The target is small ubiquitin-related modifier (SUMO).

Target sequence: MSDQEAKPSTEDLGDKKEGEYIKLKVIGQDSSEIHFKVKMTTHLKKLKESYCQRQGVPMNSLRFLFEGQRIADNHTPKELGMEEEDVIEVYQEQTGGHSTI

Starting nanobody, numbered sequentially along the chain: QVQLVESGGALVQPGGSLRLSCAASGFTVDIIFERWYRQAPGKEREWVAGIRVSDGSTSYEDSVKGRFTISRDDARNTVYLQMNSLKPEDTAVYYCAKRARLPDGRMYVYWGQGTQVTVSS

The predicted pose of the binder on its target:
């Protein structure tokens, strides 16, 4: 039973090496900053969820803006033209239960 | 000074097509990304489509995917939005936005004034 012959070099163990990462700064109304490292192709829903969890507030109670425009859950940094050190601003959601697009 | 002007908005019937244009002048800035947004009455402005200048890659909001196409003519400094199979839900003022890297390294977004698209029978 040799492990050498059963283990091709193309195994998927390196799949976490895919994609380019950037750092995004999330700035709250109190001027606090939380930094997130995200893949250019990751849906920004994960960033929104993580931020809400850290703040102890419900999902969708906050709106996240990039250059003044709402970020939908399925948007990615690549789609929105984000780059390293870009800023996301956070505001209280006025009508709650918003945007899943 | 950079100026953006959208055009091509009109009244069309459901199922129709329109092509929007966004012409820009005064280019001494490095445009890196171009986007179309729309805003329906009483609604928030929403992203519709984007194109990255460096490699031409495009992206679309789910409700317009397969119906809308963003494209760019570098020679004319113009970005287009081809809109097919239009629905009443597409009724909105459409805005173009250009993201630029300024010479001092800052990012800035130029906005147009908007063009009205109305889809109704």
């Amino acid at each position: 039973m040799s492990d050498q012959e059963a283990k091709p070099s193309t195994e998927d163990l390196g799949d976490k090496k895919e994609g380019e990462y950037i750092k995004l700064k999330v700035i709250g109304q109190d001027s606090s900053e939380i930094h997130f490292k995200v893949k250019m192709t990751t849906h920004l829903k994960k960033l929104k969820e993580s931020y809400c969890q850290r703040q102890g507030v419900p999902m969708n109670s906050l709106r996240f803006l990039f250059e003044g425009q709402r970020i939908a859950d399925n948007h990615t940094p690549k789609e929105l033209g984000m780059e390293e050190e870009d800023v996301i601003e956070v505001y209280q959601e006025q009508t709650g239960g918003h945007s899943t697009i | 000074q950079v100026q953006l002007v959208e055009s091509g908005g009109a009244l069309v019937q459901p199922g129709g097509s329109l092509r929007l244009s966004c012409a820009a002048s005064g280019f001494t800035v490095d445009i890196i990304f171009e986007r179309w947004y729309r805003q329906a009455p009483g609604k928030e402005r929403e992203w519709v489509a984007g194109i990255r200048v460096s490699d031409g890659s495009t992206s679309y909001e789910d409700s317009v995917k397969g119906r809308f196409t963003i494209s760019r003519d570098d020679a004319r400094n113009t970005v287009y939005l081809q809109m097919n199979s239009l629905k009443p839900e597409d009724t909105a003022v459409y805005y173009c936005a250009k993201r630029a890297r300024l010479p001092d390294g800052r990012m800035y977004v130029y906005w147009g004034q908007g063009t009205q698209v109305t889809v109704s029978s």

All structures and outcomes here are computed predictions, not measurements.

## Round 1: V109T

The binder's Val109, in the CDR3 loop, rests against target Glu67. What does V109T do?

Prediction: The change stabilizes the complex and enters the parent sequence, the best design so far, on which each round builds. Thr109 hydrogen-bonds to Glu67, and binder Met107 gains contact with target Glu83. A hydroxyl may suit the acidic neighbour better than a methyl does.

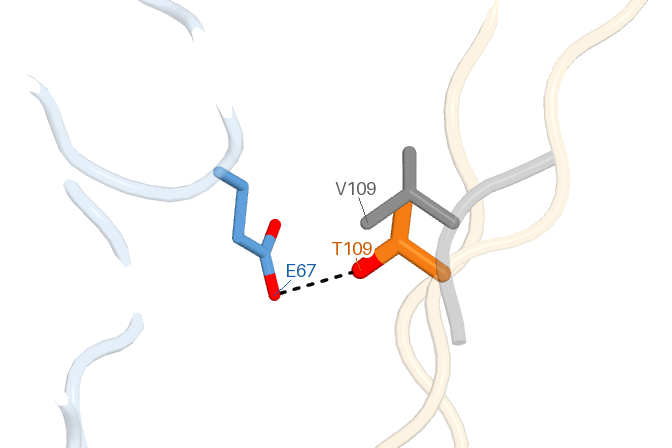
V109T beside target Glu67, with the old side chain gray, the new one orange and the target blue. Here and below, any dashes link polar atoms that lie close in one sampled model; the text follows the consensus of the predictions, so the two can differ.

## Round 2: M107K

Met107, also in CDR3, lies against target Glu83. How does M107K fare?

Prediction: Lysine stabilizes the complex and is kept. It forms salt bridges with target Glu83 and Glu84's nearby acidic neighbour Asp86, and hydrogen-bonds to the Glu84 backbone, while binder Ile32 and Arg52 lose interactions with Glu83. Positive charge likely complements this acidic loop.

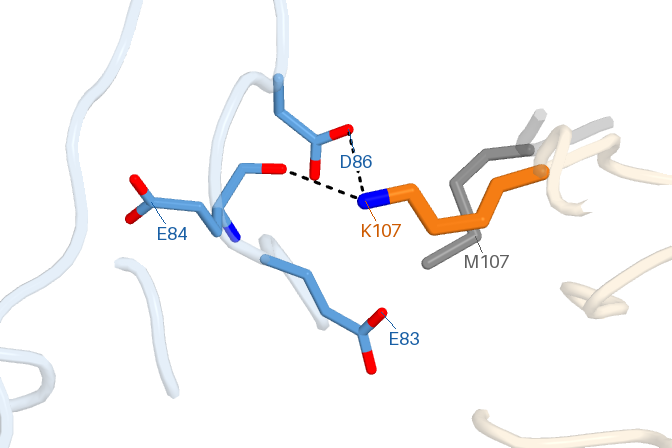
M107K with target Glu83, Glu84 and Asp86.

## Round 3: I32T+S59Y

Ile32 in CDR1 only grazes target Glu83, and Ser59 in CDR2 touches target Glu79. What follows from I32T+S59Y?

Prediction: Together they stabilize the complex, and both carry forward. Thr32 stays peripheral, while Tyr59 lies against target Lys78 and Glu79. Binder Arg52 gains a hydrogen bond to the Lys78 backbone, and Lys107 loses its salt bridge to Glu83. The ring's broader surface may help, but this round cannot separate the changes.

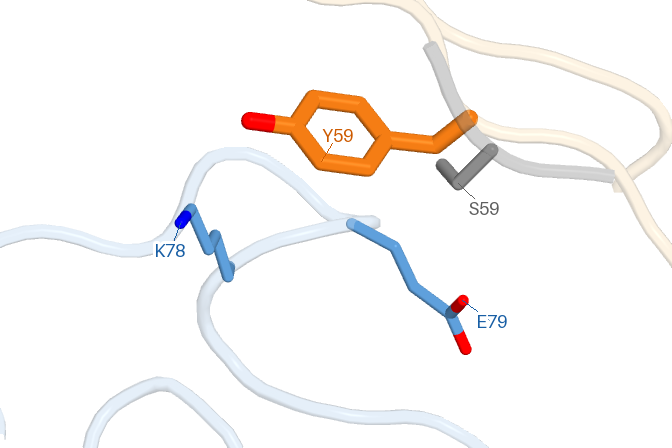
S59Y with target Lys78 and Glu79.

## Round 4: R52K

Arg52 in CDR2 hydrogen-bonds to the backbone of target Lys78. What happens with R52K, which retains the charge?

Prediction: Stability is about the same, so the parent sequence stands. Lys52 finds no lasting partner on the target, suggesting that the hydrogen bond contributes little.

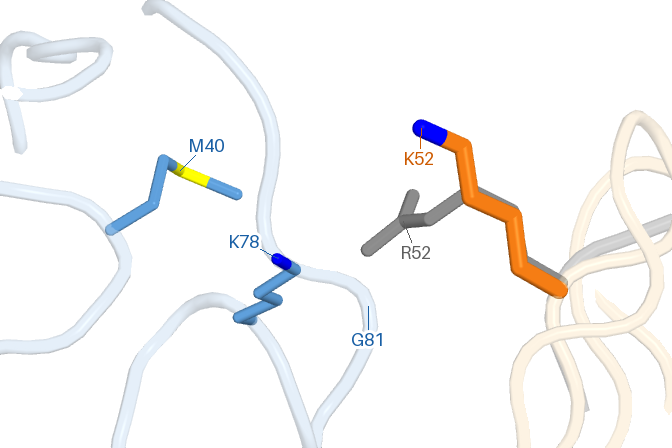
R52K with target Met40, Lys78 and Gly81.

## Round 5: T109V

Binder Thr109 hydrogen-bonds to target Glu67. What does the reversal T109V do?

Prediction: It neither stabilizes nor destabilizes the complex appreciably, and Thr109 stays. Val109 and binder Arg99 press against Glu67, and binder Arg35 hydrogen-bonds to the backbone of target Leu80. Threonine's earlier advantage seems to depend on the surrounding sequence.

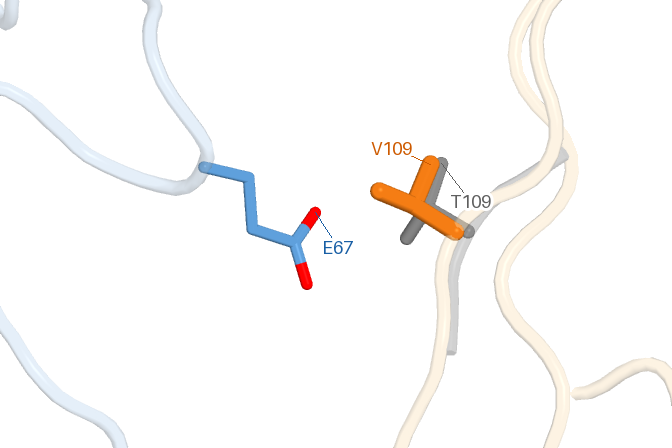
T109V with target Glu67.

## Round 6: F33E+R101S

Phe33 in CDR1 sits against target Glu79, Leu80 and Gly81, while Arg101 in CDR3 forms a salt bridge with target Glu83. How does the complex respond to F33E+R101S?

Prediction: It is strongly destabilized, and the pair is discarded. The binder cannot be placed reliably, so its new contacts are unknown. Losing the ring or becoming more negative beside an acidic surface could each be responsible.

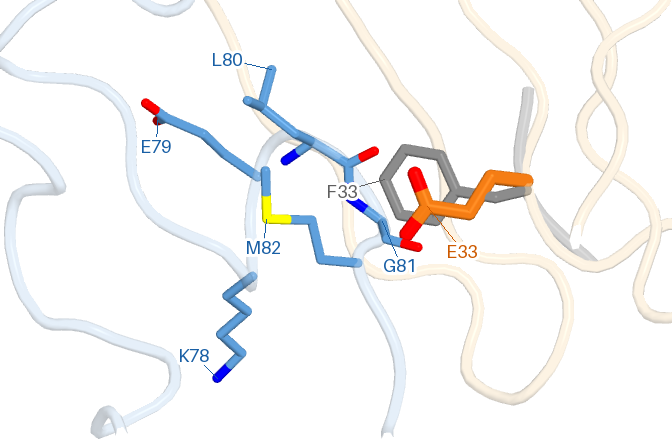
F33E overlaid on the parent's pose, with target Lys78 through Met82.

## Round 7: F33H

Binder Phe33 covers target Glu79 through Gly81. What if F33H supplies a different ring?

Prediction: Histidine greatly destabilizes the complex, so Phe33 stays. His33 touches target Gly81 and Glu83, leaving Glu79 and Leu80. Binder Arg35 picks up Leu80, and Arg52 trades target Lys78 for a salt bridge with target Glu20. The smaller, more polar ring probably covers this patch poorly.

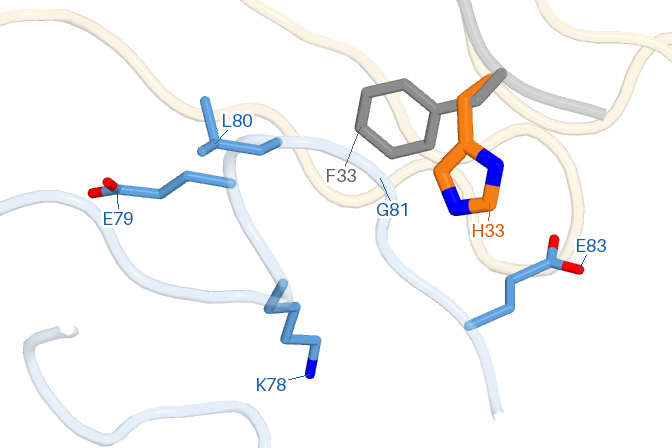
F33H with target Lys78 through Gly81, and Glu83.

## Round 8: R52E+R99H

Binder Arg52 bonds to the backbone of target Lys78. Arg99 in CDR3 forms salt bridges with target Glu67 and Asp86 and hydrogen-bonds to the Gly81 backbone. What comes of R52E+R99H?

Prediction: The pair sharply destabilizes the complex and is dropped. No dependable binding arrangement emerges. Histidine, shorter and mostly neutral, probably cannot maintain Arg99's network, though the new negative charge at position 52 may also contribute.

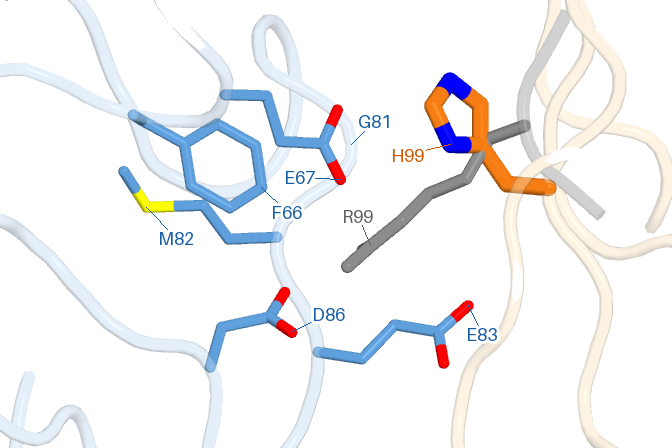
R99H with target Phe66, Glu67, Gly81 through Glu83, and Asp86.

## Round 9: Y59E

Binder Tyr59 leans on target Lys78 and Glu79. How does Y59E fare beside these opposite charges?

Prediction: It destabilizes the complex substantially, and Tyr59 remains. Glu59 touches both residues and forms a salt bridge with Lys78, but brings its charge close to Glu79. Repulsion and the loss of the ring likely outweigh the new bridge.

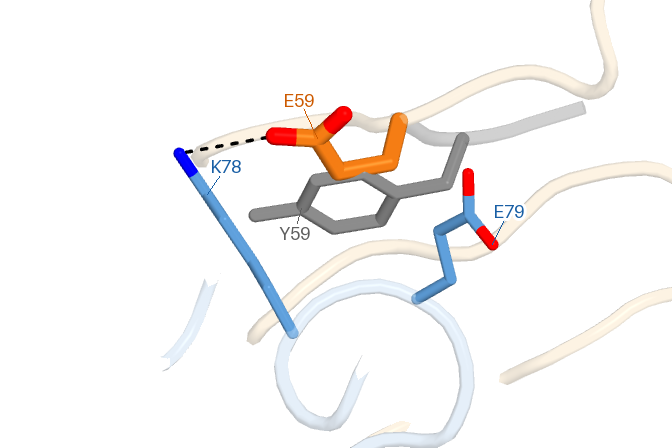
Y59E with target Lys78 and Glu79.

## Round 10: T32I

Binder Thr32 makes only glancing contact with target Glu83. What does T32I do?

Prediction: Stability hardly moves, and Thr32 is retained. Ile32 is similarly peripheral, while binder Arg99 meets target Phe66 and Lys107 regains its bridge to Glu83. This points to S59Y as the source of the gain in round 3.

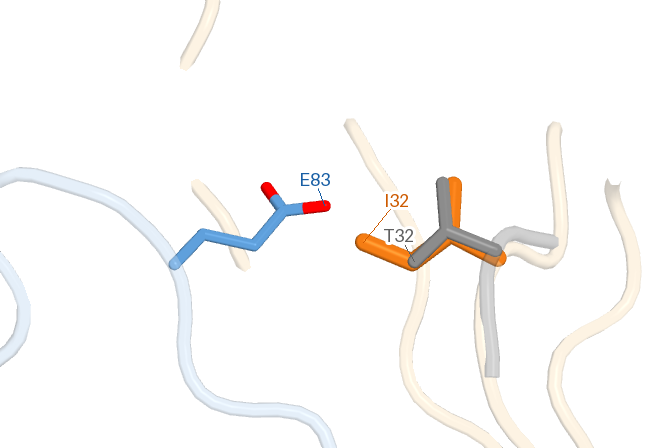
T32I with target Glu83.

## Round 11: R52A

Binder Arg52 reaches the backbone of target Lys78. What if R52A trims it to a methyl group?

Prediction: The complex is about as stable as before, and the parent sequence stands. Ala52 has no persistent target contact. Apparently neither the hydrogen bond nor the positive charge is needed here.

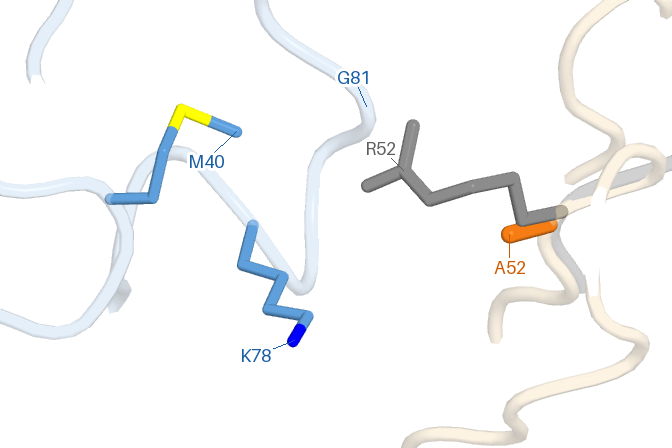
R52A with target Met40, Lys78 and Gly81.

## Round 12: R99L

Binder Arg99 links target Glu67, Asp86 and the Gly81 backbone. What is the effect of R99L?

Prediction: Leucine severely destabilizes the complex and is not kept. The binder's placement becomes uncertain. This single change isolates Arg99's importance, probably because a nonpolar side chain can supply neither its salt bridges nor its hydrogen bond.

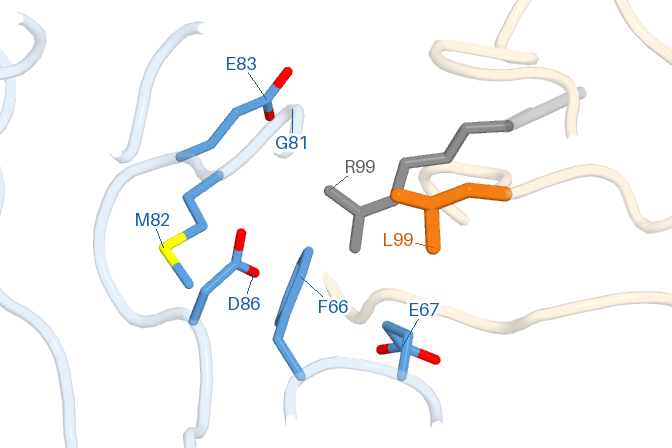
R99L with target Phe66, Glu67, Gly81 through Glu83, and Asp86.

## Round 13: F33L+Y59P

Binder Phe33 and Tyr59 together cover target Lys78 through Gly81. How does F33L+Y59P turn out?

Prediction: The complex is heavily destabilized, so both aromatic residues stay. Leu33 touches only Gly81 and Pro59 only Glu79, while binder Arg52 and Arg99 lose their hydrogen bonds to the target backbone. Reduced packing is a plausible cause, and proline may strain the binder's backbone, but neither change can be blamed individually.

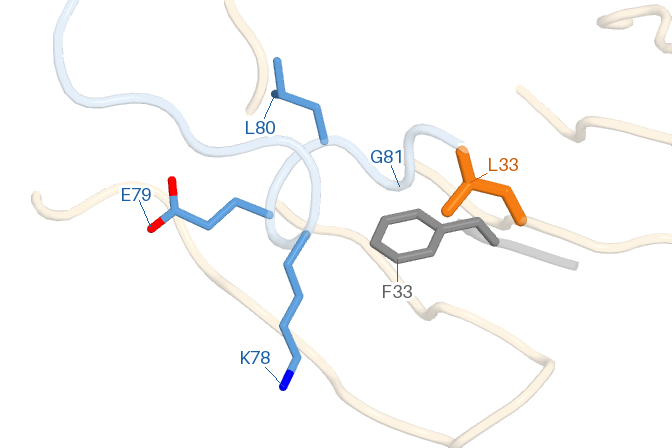
F33L with target Lys78 through Gly81.

## Round 14: Y59R+R99P

Binder Tyr59 contacts target Lys78 and Glu79, and Arg99 engages target Glu67, Gly81 and Asp86. What does Y59R+R99P do, with net charge preserved?

Prediction: It greatly destabilizes the complex and is set aside, yielding no trustworthy binding geometry. Given round 12, losing Arg99 may suffice, although Arg59 could also repel Lys78. Where a charge sits appears to matter.

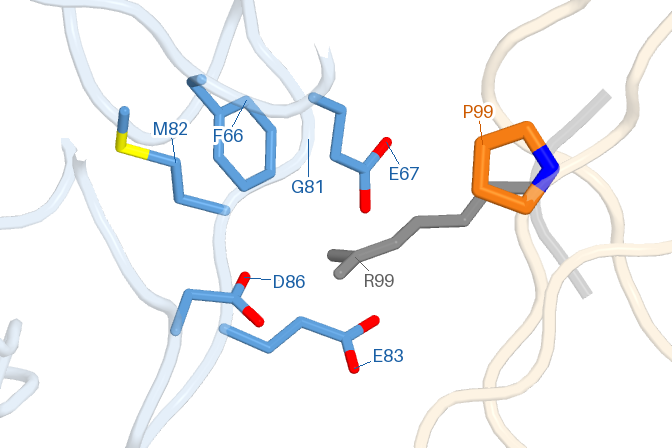
R99P with target Phe66, Glu67, Gly81 through Glu83, and Asp86.

## Round 15: T32Y

Binder Thr32 just brushes target Glu83. What happens when T32Y extends its reach?

Prediction: Stability is essentially unchanged, and Thr32 stays. Tyr32 rests on Glu83 and hydrogen-bonds to the backbone of target Gly81, while binder Arg99 adds packing against target Phe66 and Glu67. The contacts do not explain why no gain follows.

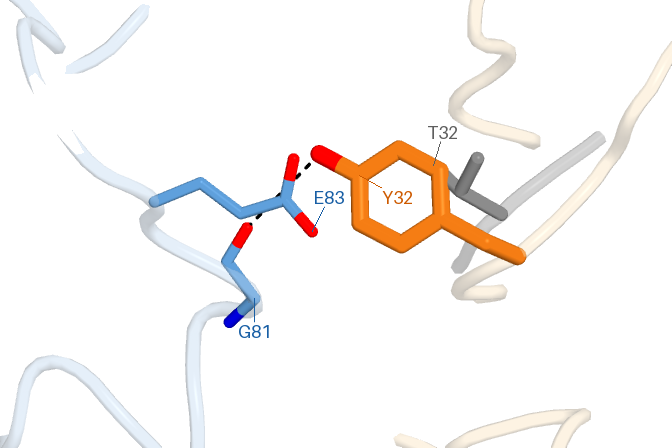
T32Y with target Gly81 and Glu83.

## Round 16: F33S

The ring of binder Phe33 lies over target Glu79, Leu80 and Gly81. What results from F33S?

Prediction: Serine strongly destabilizes the complex and is rejected. The binder shifts, with its Ser33 and Thr32 hydrogen-bonding to target Glu83, its Tyr37 to Glu67 and its Glu46 to Gln69. Framework residues Tyr37, Glu44 and Trp47 lose their respective contacts with target Gln69, Arg70 and His75. Phenylalanine's broad nonpolar face probably helps seat the whole binder.

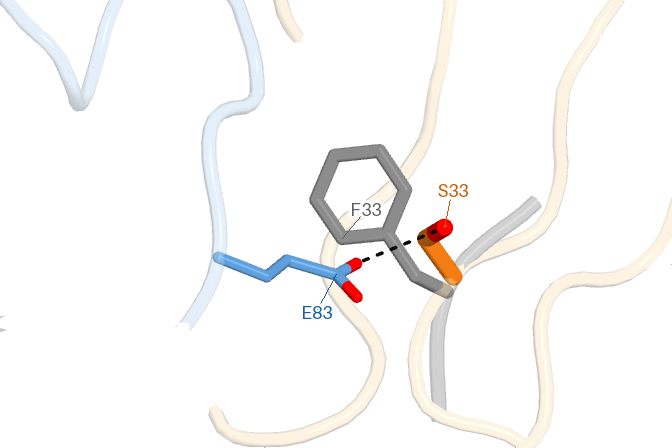
F33S with target Glu83, the parent binder overlaid on the variant's pose.

## What this target wants

The best design carries I32T+S59Y+M107K+V109T and is predicted to stabilize the complex greatly relative to the start.

Final sequence: QVQLVESGGALVQPGGSLRLSCAASGFTVDITFERWYRQAPGKEREWVAGIRVSDGSTYYEDSVKGRFTISRDDARNTVYLQMNSLKPEDTAVYYCAKRARLPDGRKYTYWGQGTQVTVSS

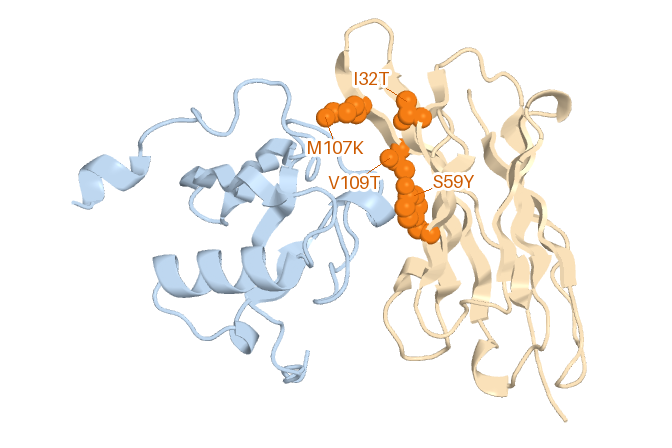
The final complex, with the target pale blue, the binder pale orange and the side chains that differ from the start as orange spheres.

The predictions favor a binder that meets the target's acidic loops with well-placed positive charge: Arg99 between target Glu67 and Asp86, supported by Lys107 near Asp86. They also favor aromatic rings over target Lys78 through Gly81, with phenylalanine at binder position 33 and tyrosine at 59.

Binder Arg35, Tyr37, Glu44, Trp47, Arg101 and Trp111 also line the modelled interface, though none is tested alone. Positions 32 and 52 tolerate the single changes tried, and 109 accepts threonine or valine in the final background.

The predictions argue against smaller or polar residues at 33, an acid at 59 and removing the arginine at 99. An added hydrogen bond or salt bridge is no guarantee of a gain, especially when it costs one of the aromatic rings.